The surface this binder covers is mostly an exposed loop of a CcdB family protein from Alteromonadaceae, where hydrophobic side chains sit among charged ones and backbone groups are free to pair with a strand. The 66-residue minibinder meets it with its first two strands and a helix. All structures and effects on binding described here come from computer prediction, with no laboratory measurement behind them.

Target sequence: MNFTQFSLCEAYEQRLVILTNTLFNDVESILVAPIQIQAERILIKGLQIPLIINDTNCYVDLLDIATISKKNIKPVACSDLSEYRTAIKAGLDLLIDGF

Starting binder sequence: SSPVLRLVAKKDDEEYLLDIIRADPEKGIFRVYVYRPDEPDNYLFVDESKSIIALIKKAIDFLNKQ

Co-folded model of the target and the binder:
């Protein structure tokens, strides 16, 4: 099964963004982060990254980053989130380096 | 001492700082202080936990209930 980095997928009734680089498409486990509806919530700048999906305010929650088996993912059509790469990488840097 | 982690929580024009310190390094206990940048002596929320993620989530939950 192939996956695309920074694409929207679904697993365990949860929307996720794929973070693992597609070059490693033969790995079993992939790194993901959940996407939640913002619904008036206060967000942690840099770790909960705002985005819009189908006119809905959502966020990537890097506080709940996880690995999952790639055989449990279902792709979602029209779901390229690569415009958020820089913000997501900055949040990963914050998690790894604290700044 | 300086915090091990300082985060910003933001909604619209409201901004809050979360300072996380090592409250007891030997027991692995952390403490979070939540405050407005312009009122650094007025802590809106303080809590302790062995889990930094739990502290962040508790601080967010507090802020979202105000």
């Amino acid at each position: 099964m192939n996956f695309t980095q920074f694409s929207l997928c679904e697993a365990y009734e949860q929307r996720l963004v794929i973070l693992t680089n597609t070059l490693f498409n033969d790995v079993e486990s992939i790194l993901v982060a959940p996407i939640q509806i913002q619904a008036e919530r206060i967000l942690i700048k840099g770790l909960q990254i705002p985005l819009i999906i189908n006119d809905t305010n959502c966020y990537v929650d890097l506080l709940d980053i996880a690995t999952i088996s790639k055989k449990n993912i279902k792709p979602v059509a029209c779901s390229d989130l690569s415009e958020y790469r820089t913000a997501i990488k900055a949040g990963l840097d914050l998690l790894i380096d604290g700044f | 001492s300086s915090p091990v982690l300082r985060l910003v929580a933001k909604k619209d024009d409201e901004e809050y700082l979360l300072d996380i310190i090592r409250a007891d390094p030997e027991k692995g206990i952390f403490r979070v202080y939540v405050y407005r940048p312009d009122e650094p002596d007025n802590y809106l929320f303080v809590d302790e936990s062995k889990s930094i993620i739990a502290l962040i989530k508790k601080a967010i939950d507090f802020l979202n209930k105000q």

At the outset, binder Val8 and Lys10 form backbone hydrogen bonds with target Lys45 and Leu43. Binder Leu7, Leu18, Ile56 and Ile60 gather around target Ile44, while binder Lys11 and Lys57 form salt bridges with target Glu40 and Asp64. Each round makes one mutation in the working design, the best binder so far, and is judged against it.

## Round 1: p.Ala9Ser

Owing to p.Ala9Ser, the complex is predicted to weaken. Binder Ala9, in the first strand, only grazes target Ile42, Leu43 and Ile44. The serine variant cannot be placed reliably, so its contacts are unknown, but a hydroxyl may be unwelcome in such hydrophobic surroundings. Alanine stays.

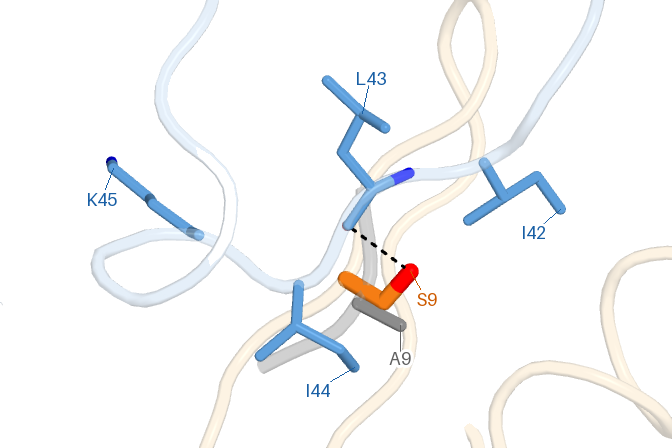
The p.Ala9Ser site beside target Ile42, Leu43, Ile44 and Lys45, with the old side chain in gray, the new one in orange and target residues in blue. Throughout, dashed lines are the polar contacts of just the one model drawn; a bond that most other predictions lack is treated as absent in the text.

## Round 2: p.Asn64Lys

With p.Asn64Lys, the binder is predicted to be on par with the working design. Binder Asn64, on the helix, rests against target Arg41 and Ile42 and hydrogen bonds to the Ile42 backbone. The lysine variant has no dependable bound structure, so the tie does not show that lysine can do the same job. Asparagine is kept.

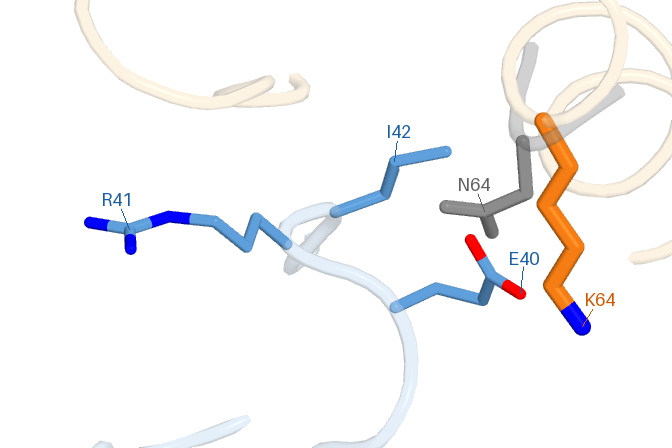
The p.Asn64Lys site with target Glu40, Arg41 and Ile42.

## Round 3: p.Leu18Asn

In the second strand, p.Leu18Asn is predicted to disfavor binding. Binder Leu18 lies against target Ile44, and the variant's placement is too uncertain to read. A polar amide is probably a poor substitute in this hydrophobic cluster, and it may also support the binder's own fold less well. Leucine remains.

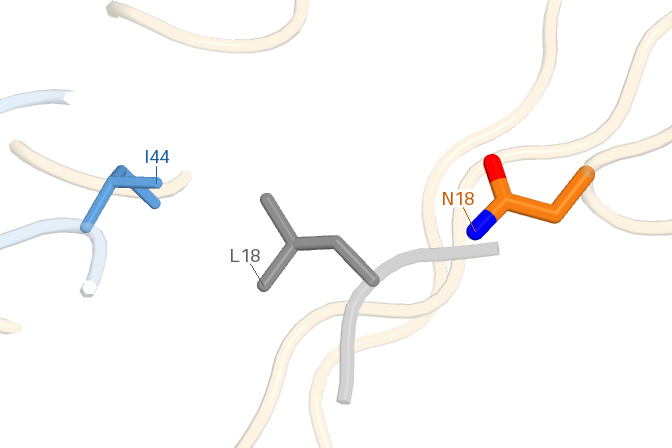
The p.Leu18Asn variant laid onto the earlier design's pose, beside target Ile44.

## Round 4: p.Ile60Trp

As a result of p.Ile60Trp, the modelled complex strengthens. On the helix, binder Ile60 touches only target Ile44. Tryptophan keeps that contact, reaches target Arg41, Gln48 and Tyr59, and forms hydrogen bonds with Gln48 and the Ile42 backbone.

Binder Leu18 and Ile56 lose touch with target Ile44, but the trade appears worthwhile: the broad indole ring seems to fill space that isoleucine leaves empty, while offering a polar NH group. Trp60 enters the working design.

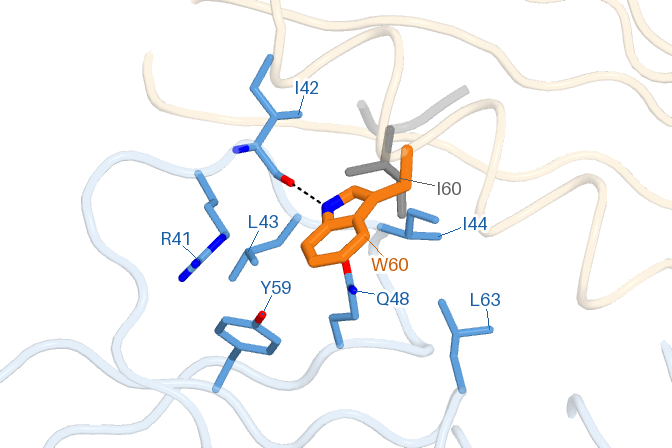
The p.Ile60Trp site among target Arg41, Ile42, Ile44, Gln48 and Tyr59.

## Round 5: p.Lys10Tyr

The p.Lys10Tyr binder is predicted to bind more tightly than the working design. In the first strand, binder Lys10 contributes only its backbone hydrogen bond to target Leu43. Tyrosine preserves it and lays its ring against target Leu43 and Lys45, although binder Tyr16 loses contact with target Ile42. The added packing may help, as may removing a positive charge near target Lys45. Tyr10 is carried forward.

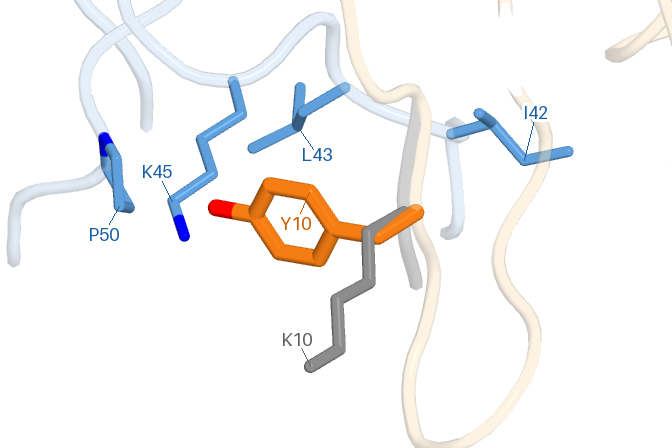
The p.Lys10Tyr site with target Ile42, Leu43, Lys45 and Pro50.

## Round 6: p.Val8Trp

Within the first strand, p.Val8Trp works against predicted binding. Both residues make the backbone hydrogen bond to target Lys45, and the larger ring adds no contact of its own. Binder Leu5 gains target Phe99, but binder Tyr10 stops packing against target Leu43 and the salt bridge from binder Lys11 to target Glu40 disappears. The bulk may shift how the strand sits. Valine stays.

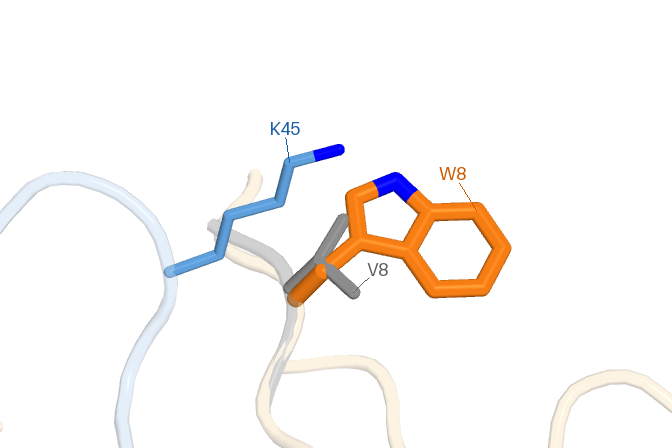
The p.Val8Trp site next to target Lys45.

## Round 7: p.Tyr10Trp

Owing to p.Tyr10Trp, the computed complex weakens. Tryptophan retains the backbone bond to target Leu43 and the contact with target Lys45, but not tyrosine's packing against Leu43. Binder Ala9 now meets target Ile44, while binder Lys11 loses its salt bridge to target Glu40. A larger aromatic ring seems to fit this spot less well, and Tyr10 is retained.

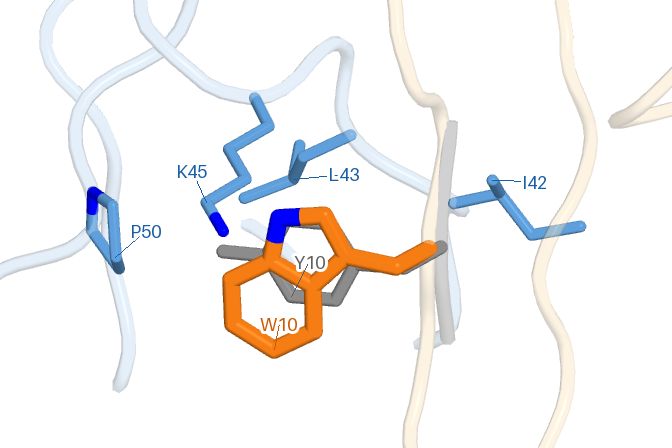
The p.Tyr10Trp site with target Leu43, Lys45 and Pro50.

## Round 8: p.Tyr10Ala

The p.Tyr10Ala variant is expected to bind about as well as the working design. Alanine gives up the ring's contacts with target Leu43 and Lys45, keeping only the backbone bond. Elsewhere, binder Glu15 forms a salt bridge with target Lys45, and binder Leu5 and Tyr16 reach target Phe99 and Ile42, respectively.

These gains may offset the loss, so the ring is evidently not essential in the prediction. With no improvement, the working design keeps Tyr10.

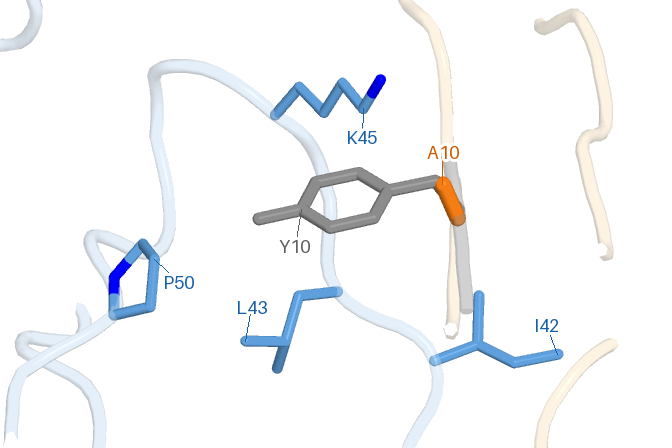
The p.Tyr10Ala site with target Leu43, Lys45 and Pro50.

## Round 9: p.Tyr10Met

At the same strand position, p.Tyr10Met is predicted to disfavor binding. Methionine holds the backbone bond to target Leu43 but reproduces none of tyrosine's packing against target Leu43 and Lys45. Unlike alanine, it brings no gains elsewhere, which may be why the same loss costs more here. Tyrosine stays.

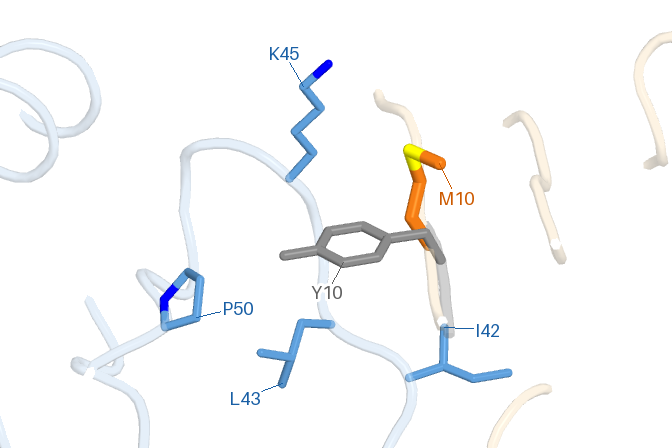
The p.Tyr10Met site with target Leu43, Lys45 and Pro50.

## Round 10: p.Leu63Tyr

With p.Leu63Tyr, the complex is predicted to weaken sharply. In the working design, binder Leu63 extends from the helix to touch target Ile42. The tyrosine variant yields no trustworthy arrangement of the two chains. Its long, rigid ring may not fit where leucine does, though there are no contacts to confirm this. Leucine is kept.

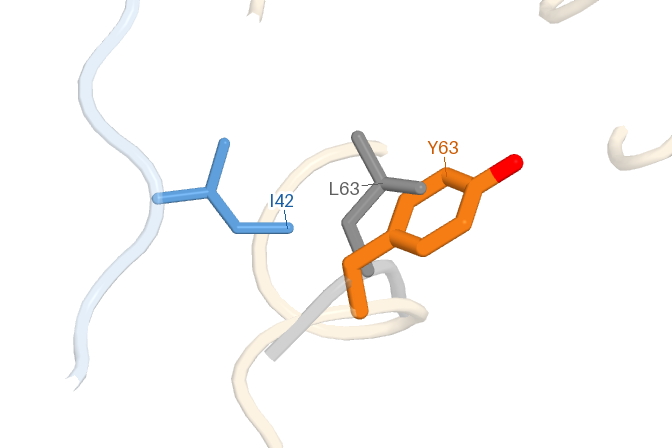
The p.Leu63Tyr site beside target Ile42.

## Round 11: p.Lys57Arg

The p.Lys57Arg binder is predicted to match the working design. On the helix, binder Lys57 leans on target Leu63 and forms a salt bridge with target Asp64. Arginine does both and also pairs with target Asp61. Either positive side chain seems to suit this acidic patch, and the extra bridge may be too exposed to solvent to add much. Lys57 remains.

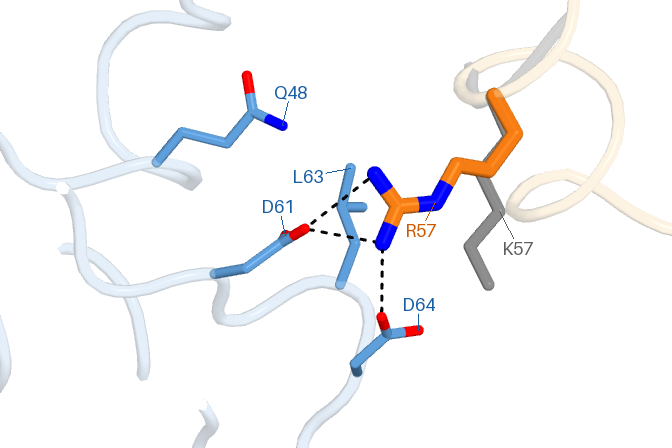
The p.Lys57Arg site with target Asp61, Leu63 and Asp64.

## Round 12: p.Ile56Leu

Within the helix, p.Ile56Leu has an unfavorable effect on predicted binding. Both isomers touch target Leu63, so the differences lie elsewhere. Binder Leu7 comes away from target Leu47, and binder Tyr10 loses its packing against target Leu43. Meanwhile binder Leu5, Ala9 and Tyr16 gain target Phe99, Ile44 and Ile42, respectively. The altered branching may reseat the strands, but these mixed changes do not clearly explain the result. Isoleucine stays.

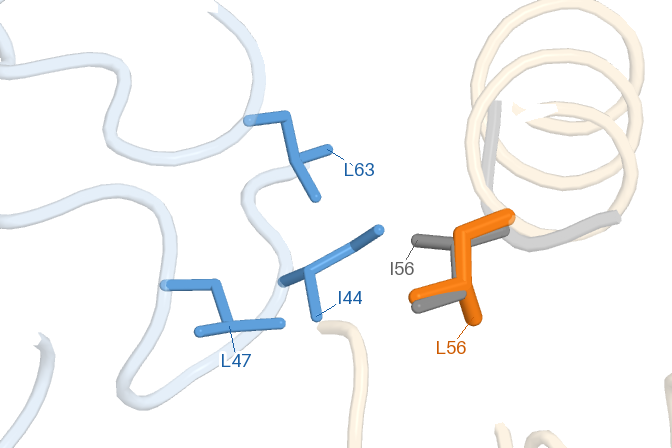
The p.Ile56Leu site with target Ile44, Leu47 and Leu63.

## Round 13: p.Tyr10Arg

Because of p.Tyr10Arg, the modelled complex weakens. The backbone bond to target Leu43 survives, but the ring's packing is gone and a positive charge now sits close to target Lys45. New contacts from binder Ala9 to target Ile44 and from binder Tyr16 to target Ile42 do not make up for this. Repulsion is a plausible contributor, consistent with the earlier gain on replacing lysine here. Tyr10 is retained.

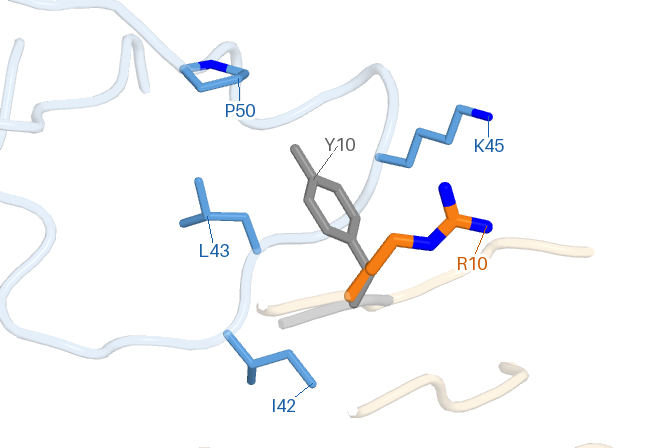
The p.Tyr10Arg site with target Leu43, Lys45 and Pro50.

## Round 14: p.Asn64Thr

The p.Asn64Thr binder is predicted to bind far more loosely than the working design. Binder Asn64 still touches target Arg41 and Ile42 and hydrogen bonds to the Ile42 backbone, whereas the threonine variant cannot be positioned with confidence. Threonine may be too short to reach that backbone, and its branch near the main chain is less suited to a helix. Asparagine remains.

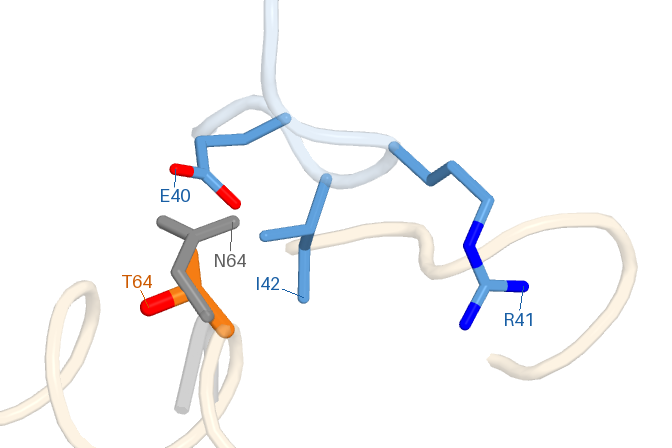
The p.Asn64Thr site with target Glu40, Arg41 and Ile42.

## Round 15: p.Lys11Arg

In the first strand, p.Lys11Arg is predicted to favor binding. Like lysine, arginine hydrogen bonds to the backbone of target Glu40 and rests against target Glu40 and Ile42, but the salt bridge to Glu40 is lost. Binder Leu5 gains target Phe99, and binder Tyr16 regains target Ile42. The benefit may come from better seating of the strands, since the mutated residue gains no contact itself. Arg11 joins the working design.

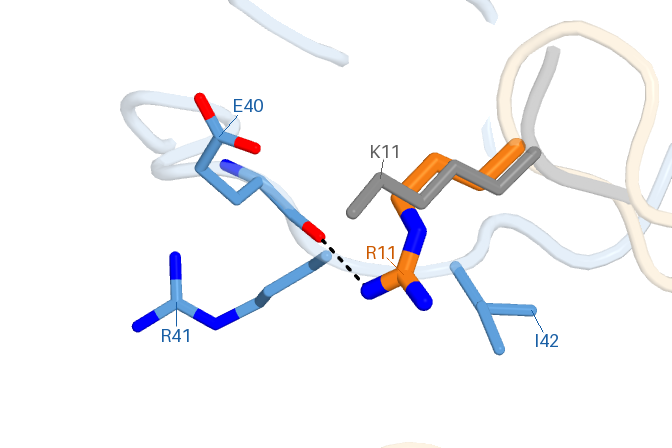
The p.Lys11Arg site with target Glu40, Arg41 and Ile42.

## Round 16: p.Asn64Ile

Owing to p.Asn64Ile, the predicted complex weakens greatly. Isoleucine cannot make asparagine's side-chain hydrogen bond to the target Ile42 backbone, and it leaves target Arg41 and Ile42 for Glu40. Binder Arg11 loses its hold on target Glu40 and moves to Arg41, binder Leu5 trades target Phe99 for Gly98, and binder Leu7 reaches target Leu94.

The interface appears to slip. Both threonine and isoleucine branch near the backbone and lack a nitrogen donor, unlike asparagine and lysine, which may explain their large penalties. Asn64 stays.

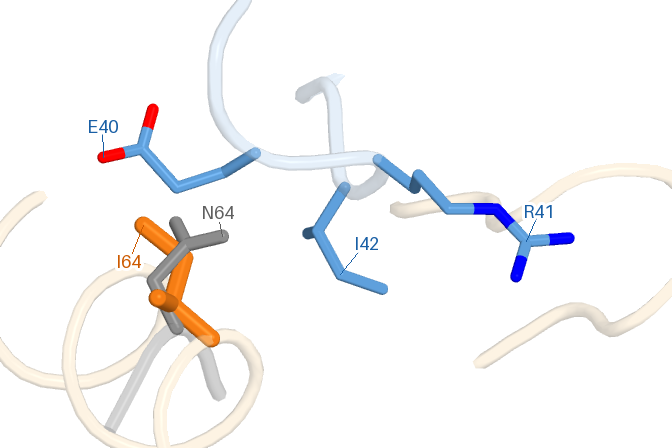
The p.Asn64Ile site with target Glu40, Arg41 and Ile42.

## Round 17: p.Asp12Gly

With p.Asp12Gly, the binder is expected to bind more tightly than the working design. This position lies in the loop after the first strand, and neither residue has a persistent contact with the target. The only gain is that binder Trp60 now also packs against target Ile42. Glycine may ease the turn or remove an unhelpful charge, but the contacts leave the cause open. Gly12 is carried forward.

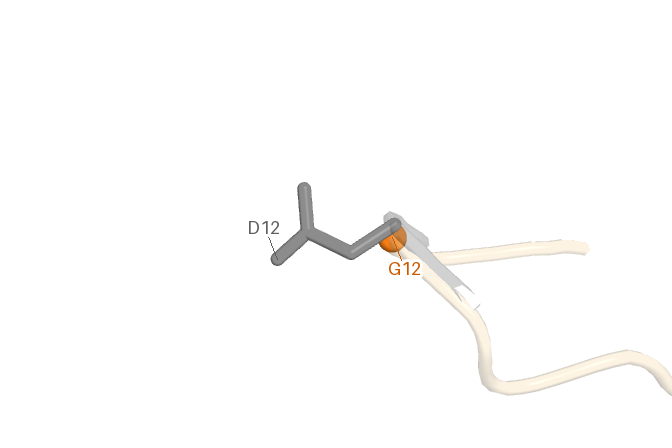
The p.Asp12Gly site, with no target residue close enough to be drawn.

## Round 18: p.Leu63Ile

On the helix, p.Leu63Ile strongly disfavors predicted binding. Isoleucine touches target Ile42 just as leucine does, and the only loss is the packing of binder Val8 against target Lys45. That does little to explain so large a drop. Together with the tyrosine result, it suggests that leucine's particular shape matters here. Leucine is kept.

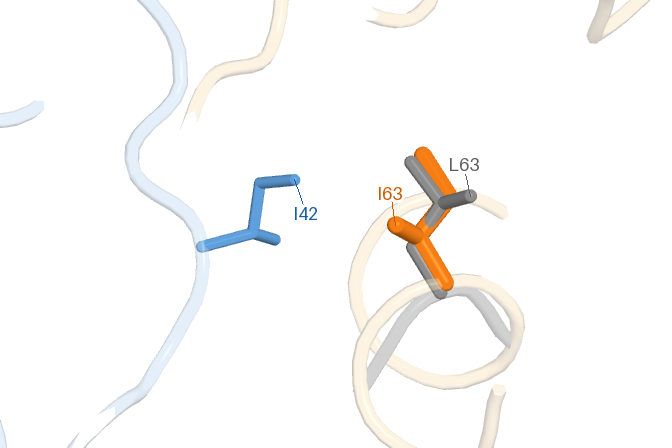
The p.Leu63Ile site beside target Ile42.

## The resulting design

The best design combines p.Ile60Trp, p.Lys10Tyr, p.Lys11Arg and p.Asp12Gly. It is predicted to bind far better than the starting binder, and its interface is modelled with confidence.

Final binder sequence: SSPVLRLVAYRGDEEYLLDIIRADPEKGIFRVYVYRPDEPDNYLFVDESKSIIALIKKAWDFLNKQ

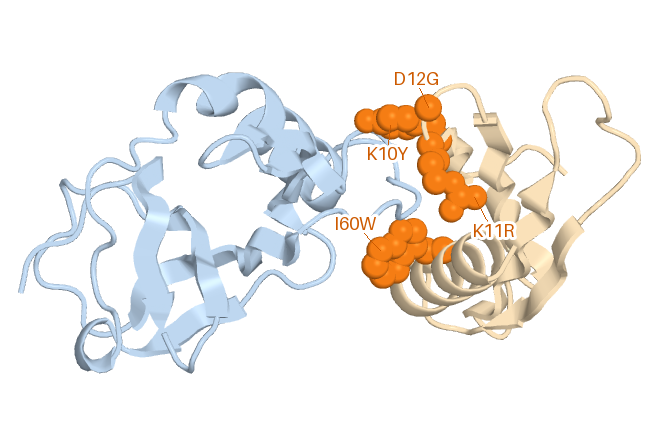
The whole final complex, with the target in pale blue, the binder in pale orange and the side chains that differ from the start as orange spheres.

## What the target wants

The predictions favor a binder that holds the target loop from Glu40 to Lys45 with both a strand and a helix. The strand pairs with target Lys45 and Leu43 through the backbone of binder positions 8 and 10. They favor valine over tryptophan at 8, alanine over serine at 9 and arginine over lysine at 11, followed by glycine in the loop. At binder position 10, tyrosine and alanine fare similarly, while tryptophan, methionine and positive residues fare worse.

Target Ile42 and Ile44 are the hydrophobic center of the site. The predictions favor covering them with binder Trp60, which supplies both a broad ring and hydrogen bonding, supported by binder Leu7, Tyr16, Ile56 and Leu63. Binder Leu18 is preferred to asparagine, and binder position 57 takes either lysine or arginine opposite target Asp64.

The largest predicted penalties lie near the end of the binder's helix. There the predictions favor leucine at 63 and asparagine at 64, the latter hydrogen bonded to the target Ile42 backbone, and they argue against tyrosine or isoleucine at 63 and threonine or isoleucine at 64.